# Redesigning a nanobody against a NIPSNAP protein

The target is a NIPSNAP protein from Paraburkholderia: MFYELRTYICTPGRLHAVAERFEHPVLGIFHELGIQTIGFWTTEADSKSELIYLLKWNSEAERAEKMGAFLKDPRWLEAKLSSERDGPIVESFSAKTLTPTTFSALR

The starting nanobody, numbered sequentially along its chain: QVQLVESGGGLVQTGGSLRLSCAASGRTSSLLRMGWFRQAPGKEREFVSSISWRSGRTFYANSVKGRFTISRDNAKNTVYLQMNSLKAEDTAVYYCAAIDDPFGTVGSEEDYVYWGQGTQVTVSS

Folding the sequences together gives this model.
Amino acid sequence: MFYELRTYICTPGRLHAVAERFEHPVLGIFHELGIQTIGFWTTEADSKSELIYLLKWNSEAERAEKMGAFLKDPRWLEAKLSSERDGPIVESFSAKTLTPTTFSALR
Amino acid sequence: QVQLVESGGGLVQTGGSLRLSCAASGRTSSLLRMGWFRQAPGKEREFVSSISWRSGRTFYANSVKGRFTISRDNAKNTVYLQMNSLKAEDTAVYYCAAIDDPFGTVGSEEDYVYWGQGTQVTVSS
């Protein structure tokens, strides 16, 4: 069991578009696949807009299976194409694997 | 559709250097990250290095940190891998790969959608 922290640096002015794409269709697909979301946050500093979210995985095999299925979902592929008609809305991303400490409320 | 073509492989002696190139063509505006994997004979393919297309942020496998440097030239849609202080264990086919999806991971080959055909690097002692 581990957490995955994902950070998107959004194209300037496009944070709302990234958030909307998560609301429809991404979160619905995540729910159908059983992908466990802990939370979603935004932050803005120095004219950078970021969307940050935390996922929980029981194993790397689960992550590979479920995220692999998500990456091929036609609803996601269509939403990616349509939302990025005028160019990408995410400039870069990062992902970190996190192991909770013994004192963390999220374990 | 994105096509990736590697070049720069060859035979080099231990301690030597090579520079690999990977040229991308097609719908390259969608690319988020490009990188290198390698596969030695009888082994599974392993992550070597990657670079974020727009931010330039780099990642390296521990086995190559300090010896390999990844860089990009977005005007030429090309990524380079400068390999210094080469060792026999660096002998492998090196593959260029790319991610065009923000839900992918940096080091997991299953999330890389586009792949080149590979270029052989052989390090002789």
């Amino acid at each position: 069991m581990f957490y995955e922290l994902r950070t998107y640096i959004c194209t300037p002015g496009r944070l709302h578009a990234v958030a909307e794409r998560f609301e429809h269709p991404v979160l619905g697909i995540f729910h159908e696949l059983g992908i466990q979301t802990i939370g979603f946050w935004t932050t803005e500093a120095d004219s950078k807009s970021e969307l940050i979210y935390l996922l929980k995985w029981n194993s790397e095999a689960e992550r590979a299976e479920k995220m692999g299925a998500f990456l091929k979902d036609p609803r996601w592929l269509e939403a990616k194409l349509s939302s990025e008609r005028d160019g990408p809305i995410v400039e870069s991303f990062s992902a970190k694997t996190l192991t909770p400490t013994t004192f963390s409320a999220l374990r | 559709q994105v096509q990736l073509v590697e070049s720069g492989g060859g035979l080099v002696q231990t301690g030597g250097s090579l520079r690999l190139s990977c040229a991308a063509s097609g719908r390259t505006s969608s690319l988020l990250r490009m990188g290198w994997f390698r596969q030695a004979p009888g082994k599974e393919r392993e992550f070597v290095s990657s670079i974020s297309w727009r931010s330039g942020r780099t990642f390296y496998a521990n086995s190559v940190k300090g010896r390999f440097t990844i860089s990009r030239d977005n005007a030429k849609n090309t990524v380079y891998l400068q390999m210094n202080s080469l060792k026999a264990e660096d002998t492998a086919v090196y593959y260029c790969a790319a991610i065009d999806d923000p839900f992918g991971t940096v080091g997991s080959e299953e999330d890389y959608v586009y792949w080149g055909q590979g270029t052989q690097v052989t390090v002789s002692s």

All structures and binding effects here come from computation, not measurement.

## Step 1: R33V

The binder's R33, in CDR1, only grazes the target's F93. Claim: R33V improves predicted binding. Agree or disagree?

Result: Agree, by a large margin. V33 packs against F93, probably because a compact hydrophobic side chain suits that ring better than a charged one. Elsewhere, the binder's T105 gains a hydrogen bond to target R63, while its D111 loses a salt bridge there. This variant becomes the template, the best design so far, on which further substitutions are made.

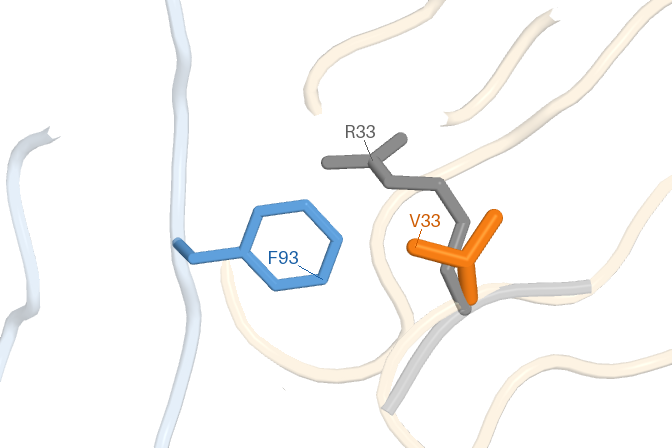
R33V beside target F93, with the old side chain gray, the new one orange and the target blue. Throughout, dashed lines are the polar contacts of just the one model drawn; the description keeps to bonds found in a majority of the models.

## Step 2: D101W and P102D

In CDR3, D101 touches target L71, W76 and K80 and hydrogen-bonds to W76. P102 lies against target Y8 and V90, its backbone hydrogen-bonded to R6 and Y8. Is predicted binding weaker or stronger with D101W and P102D?

Result: Much weaker. W101 retains only L71. D102 keeps proline's contacts and adds salt bridges to target R21 and K80, but sits near the like-charged E84. Either substitution could be responsible.

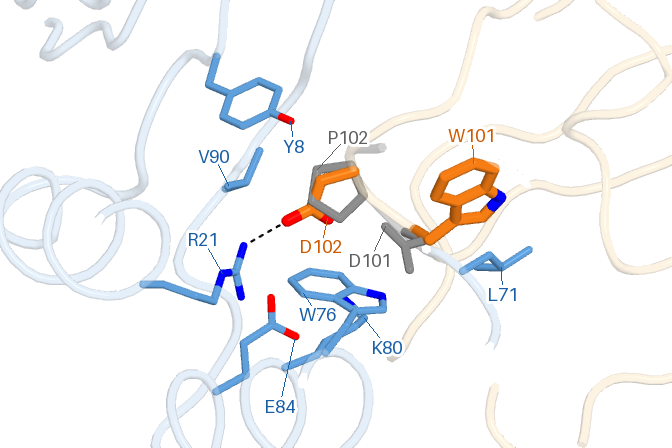
D101W and P102D near target R21, W76, K80 and E84.

## Step 3: R54L

R54, in CDR2, rests against target E91. Does R54L disrupt the modelled association?

Result: Yes, severely. Leucine still touches E91, but presumably makes a poorer neighbor for an acid than positively charged arginine does.

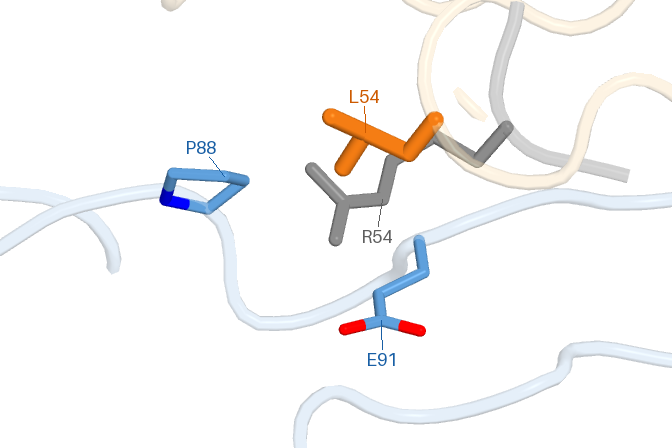
R54L with target P88 and E91.

## Step 4: L32W

L32, in CDR1, contacts target F93. True or false: the L32W variant is predicted to bind less tightly than the template.

Result: True. W32 spreads over target V90, E91, S92 and F93, but the binder's R54 and P102 lose their packing on E91 and V90, respectively. Despite new polar contacts elsewhere, the large ring may crowd its neighbors.

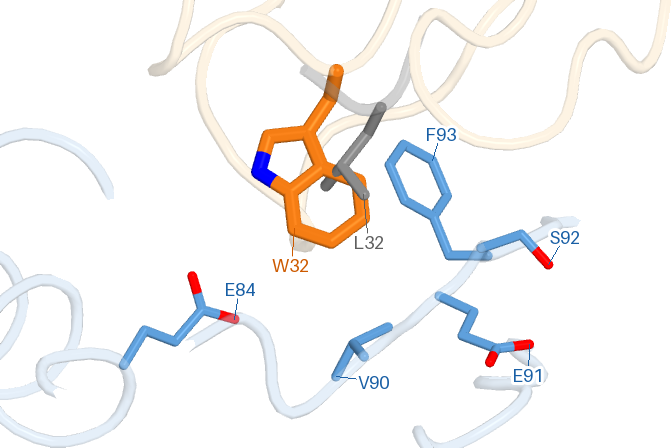
L32W beside target V90, E91, S92 and F93.

## Step 5: L32V

The template still has L32 against target F93. How does L32V affect predicted binding?

Result: Very negatively. Valine also touches F93, so the contacts offer little explanation. With tryptophan losing too, leucine's size and shape may simply fit best.

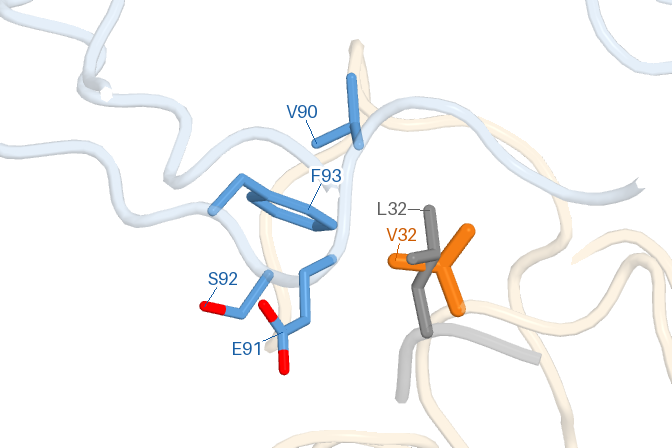
L32V near target F93 and the adjoining V90, E91 and S92.

## Step 6: D101Y

The binder's D101 sits against target L71, W76 and K80, hydrogen-bonding to W76. Claim: D101Y makes a better predicted binder. Agree or disagree?

Result: Disagree; it is predicted to bind worse. Like tryptophan, tyrosine holds on to L71 alone. Losing the hydrogen bond and the negative charge near K80 probably hurts.

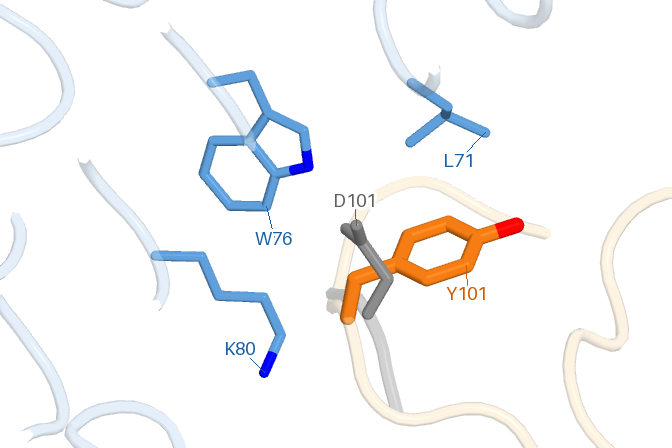
D101Y with target L71, W76 and K80.

## Step 7: G104I

G104, in CDR3, makes a backbone hydrogen bond to target R6. Weaker or stronger in the model: the binder with G104I?

Result: Far weaker. I104 keeps that bond and adds contacts with target L71 and F93, though the binder's T105 loses its bond to R63. The loop may need glycine's small size or backbone freedom.

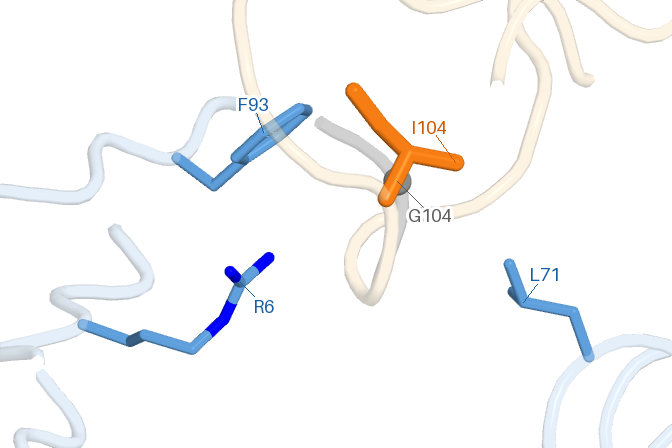
G104I among target R6, L71 and F93.

## Step 8: P102L

The binder's P102 nestles against target Y8 and V90, with backbone hydrogen bonds to R6 and Y8. Does P102L disrupt the predicted association?

Result: Yes, badly. The variant has no reliable modelled pose, so its contacts are unknown. Proline's rigid ring may hold CDR3 in shape, which would also fit the loss in step 2.

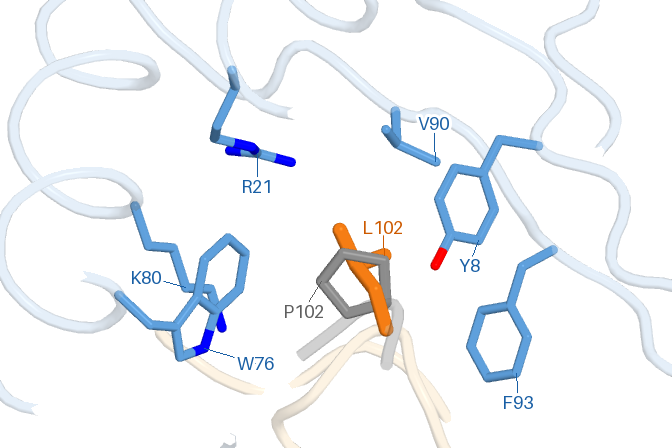
P102L near target Y8, W76, K80 and V90.

## Step 9: I99L

I99, in CDR3, has no consistent target contact in the template. True or false: I99L loosens predicted binding.

Result: False; it is predicted to bind more tightly. L99 packs against target F93, perhaps because branching farther from the backbone helps it reach the ring. I99L joins the template.

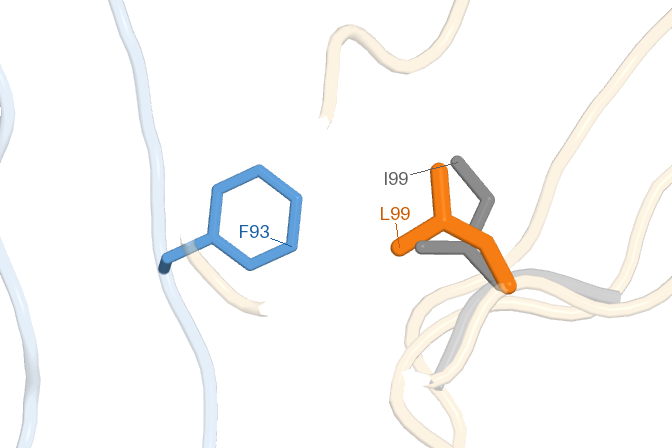
I99L beside target F93.

## Step 10: F103L

F103, in CDR3, fills a pocket lined by target F22, V26, F30, Y53, M67, F70 and W76, and its backbone hydrogen-bonds to R6. What does F103L do to predicted binding?

Result: It weakens it greatly. Leucine loses F22, V26 and the R6 bond. Although hydrophobic, it seems too small to fill this largely aromatic pocket.

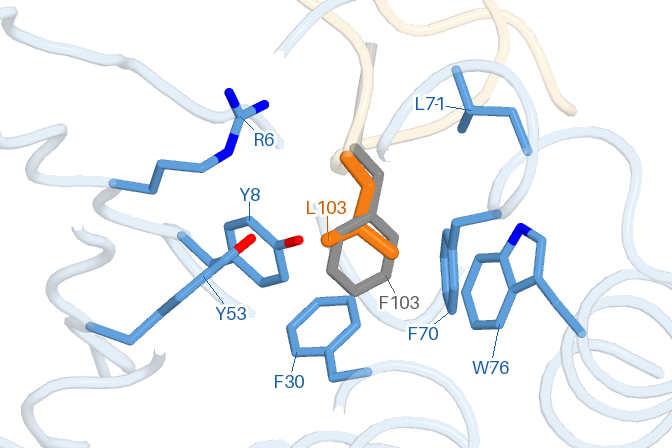
F103L among target F30, Y53, F70 and W76.

## Step 11: T105I and S108N

In CDR3, T105 hydrogen-bonds to target R63, which S108 just brushes. Claim: T105I with S108N improves on the template's predicted binding. Agree or disagree?

Result: Disagree; predicted binding is worse. I105 touches R63 but has no hydroxyl to bond with it, and N108 finds no lasting contact. The lost bond may matter, but the two effects cannot be separated.

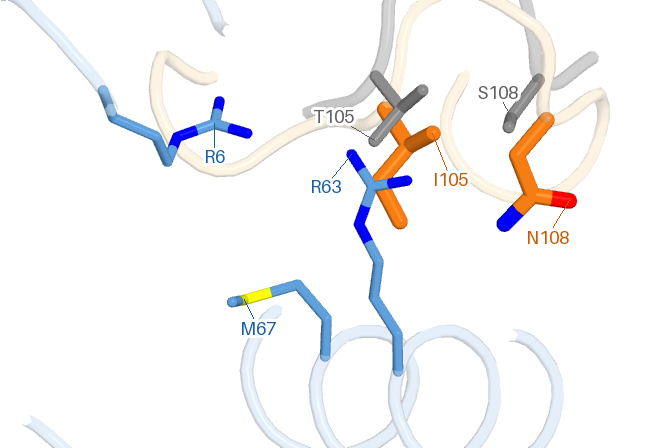
T105I and S108N near target R6, R63 and M67.

## Step 12: F103I

The template's F103 occupies the pocket around target F30, F70 and W76. Is predicted binding weaker or stronger with F103I?

Result: Much weaker, and no trustworthy pose emerges. Like leucine, isoleucine probably cannot replace a broad, flat ring.

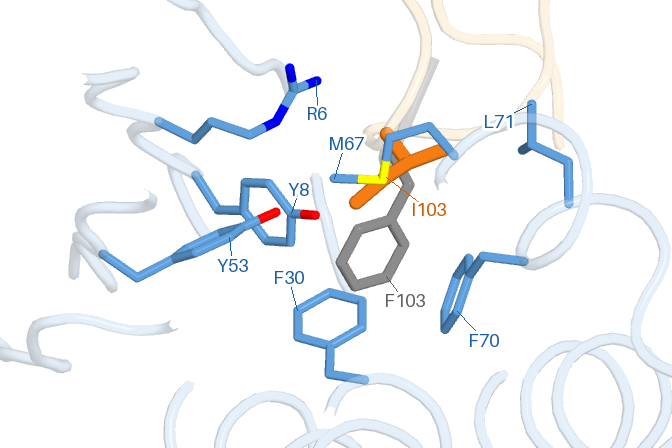
F103I with target F30, Y53, M67 and F70.

## Step 13: F103K

The binder's F103 also touches the target's nonpolar V26 and M67. Does F103K disrupt the modelled association?

Result: Yes, strongly, and the pose is again uncertain. Lysine gives up the ring and would bury a charge among hydrophobic residues, both likely costly.

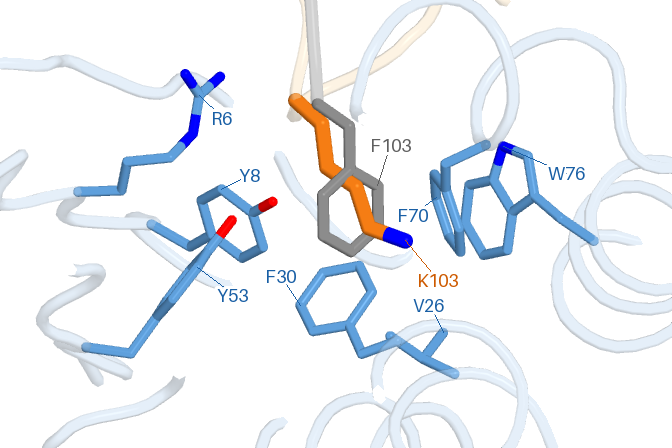
F103K, laid onto the template's pose, among target V26, F30, F70 and W76.

## Step 14: F103Y and T105S

The binder's F103 sits in its pocket, while its T105 hydrogen-bonds to target R63. True or false: F103Y with T105S lowers predicted affinity.

Result: True, though less than the other substitutions at 103. Y103 keeps most pocket contacts, trades target Y53 for Y8 and loses the R6 bond. S105 scarcely reaches R63. Keeping a ring may limit the damage, but neither substitution is isolated.

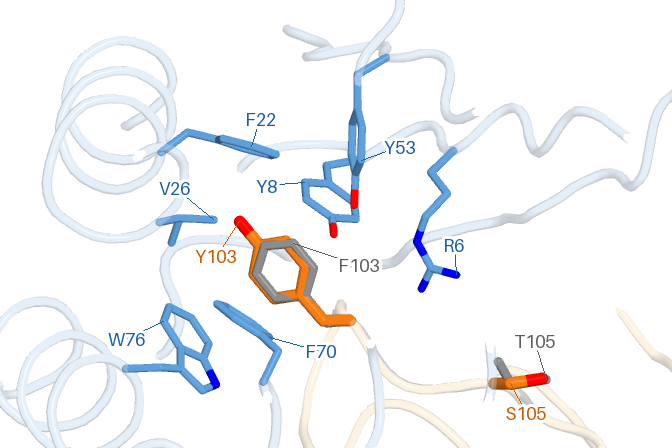
F103Y and T105S with target Y8, F22, Y53 and W76.

## Step 15: D101V

The binder's D101 combines contacts to target L71, W76 and K80 with a hydrogen bond to W76. How is predicted binding affected by D101V?

Result: Very negatively. Valine preserves the packing but not the bond, and several other contacts shift. Every replacement tried here loses that bond and the charge, suggesting that packing alone is insufficient.

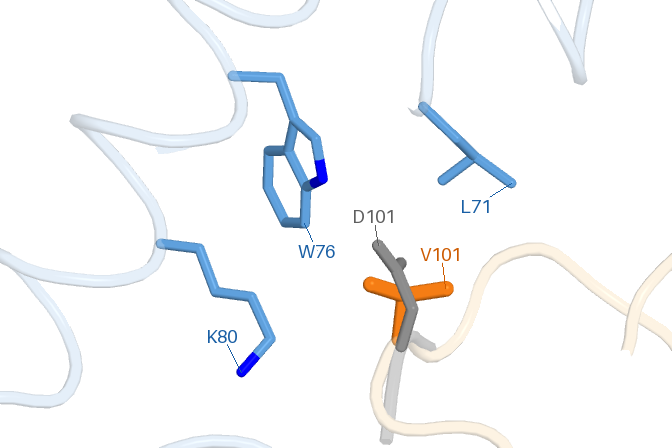
D101V against target L71, W76 and K80.

## Step 16: S55G and S108M

S55, in CDR2, skims target S92, and S108, in CDR3, skims R63. Claim: S55G with S108M makes a better predicted binder. Agree or disagree?

Result: Agree. M108 packs against target A64. G55 has no steady contact, but the neighboring R54 gains a hydrogen bond to target E91's backbone. Methionine's reach, glycine's flexibility or both could be helping. Both enter the template.

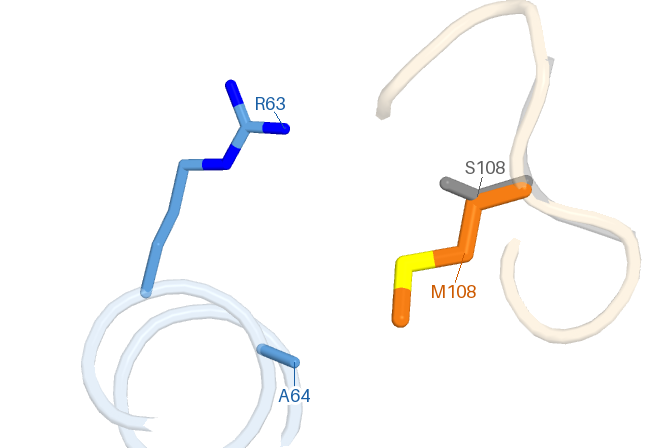
S108M beside target R63 and A64.

## Step 17: G104W

The binder's G104 meets the target through its backbone hydrogen bond to R6. Weaker or stronger in the model: the G104W variant?

Result: Far weaker. W104 keeps the bond and touches target L71, but the binder's F103 loses Y53 and its R54 loses the bond to E91. As with isoleucine, added bulk probably distorts the loop.

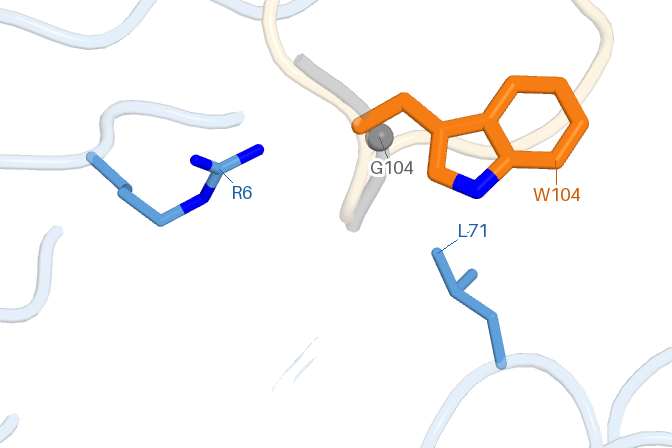
G104W with target R6 and L71.

## The final design

The best design comes from step 16 and carries R33V, S55G, I99L and S108M. It is predicted to bind far better than the start, with a confidently modelled interface.

Its sequence: QVQLVESGGGLVQTGGSLRLSCAASGRTSSLLVMGWFRQAPGKEREFVSSISWRGGRTFYANSVKGRFTISRDNAKNTVYLQMNSLKAEDTAVYYCAALDDPFGTVGMEEDYVYWGQGTQVTVSS

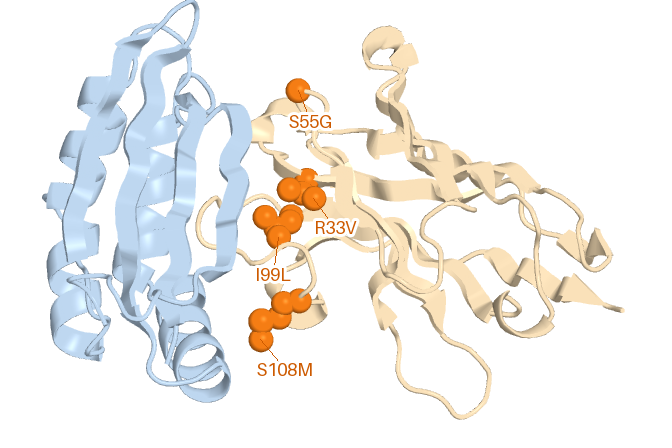
The final complex, with the target pale blue, the binder pale orange and side chains changed from the start as orange spheres.

## What this target wants

The predictions favor a CDR3 core of D101, P102, F103 and G104. Phenylalanine fills the target's hydrophobic pocket, aspartate hydrogen-bonds to W76, and proline and glycine present backbone to R6, with proline also engaging Y8. Beside them, the binder's D100 forms a salt bridge with target K80.

Around target F93, the models prefer medium-sized hydrophobic side chains: L32, V33 and L99. They favor arginine at 54 beside target E91, and support G55 and M108 only as a pair.

They disfavor nonaromatic residues at 103, bulk at 104, replacing D101 or P102, and either enlarging or shrinking L32. Extra contacts alone are a poor guide, since several variants touch more of the target yet are predicted to bind worse.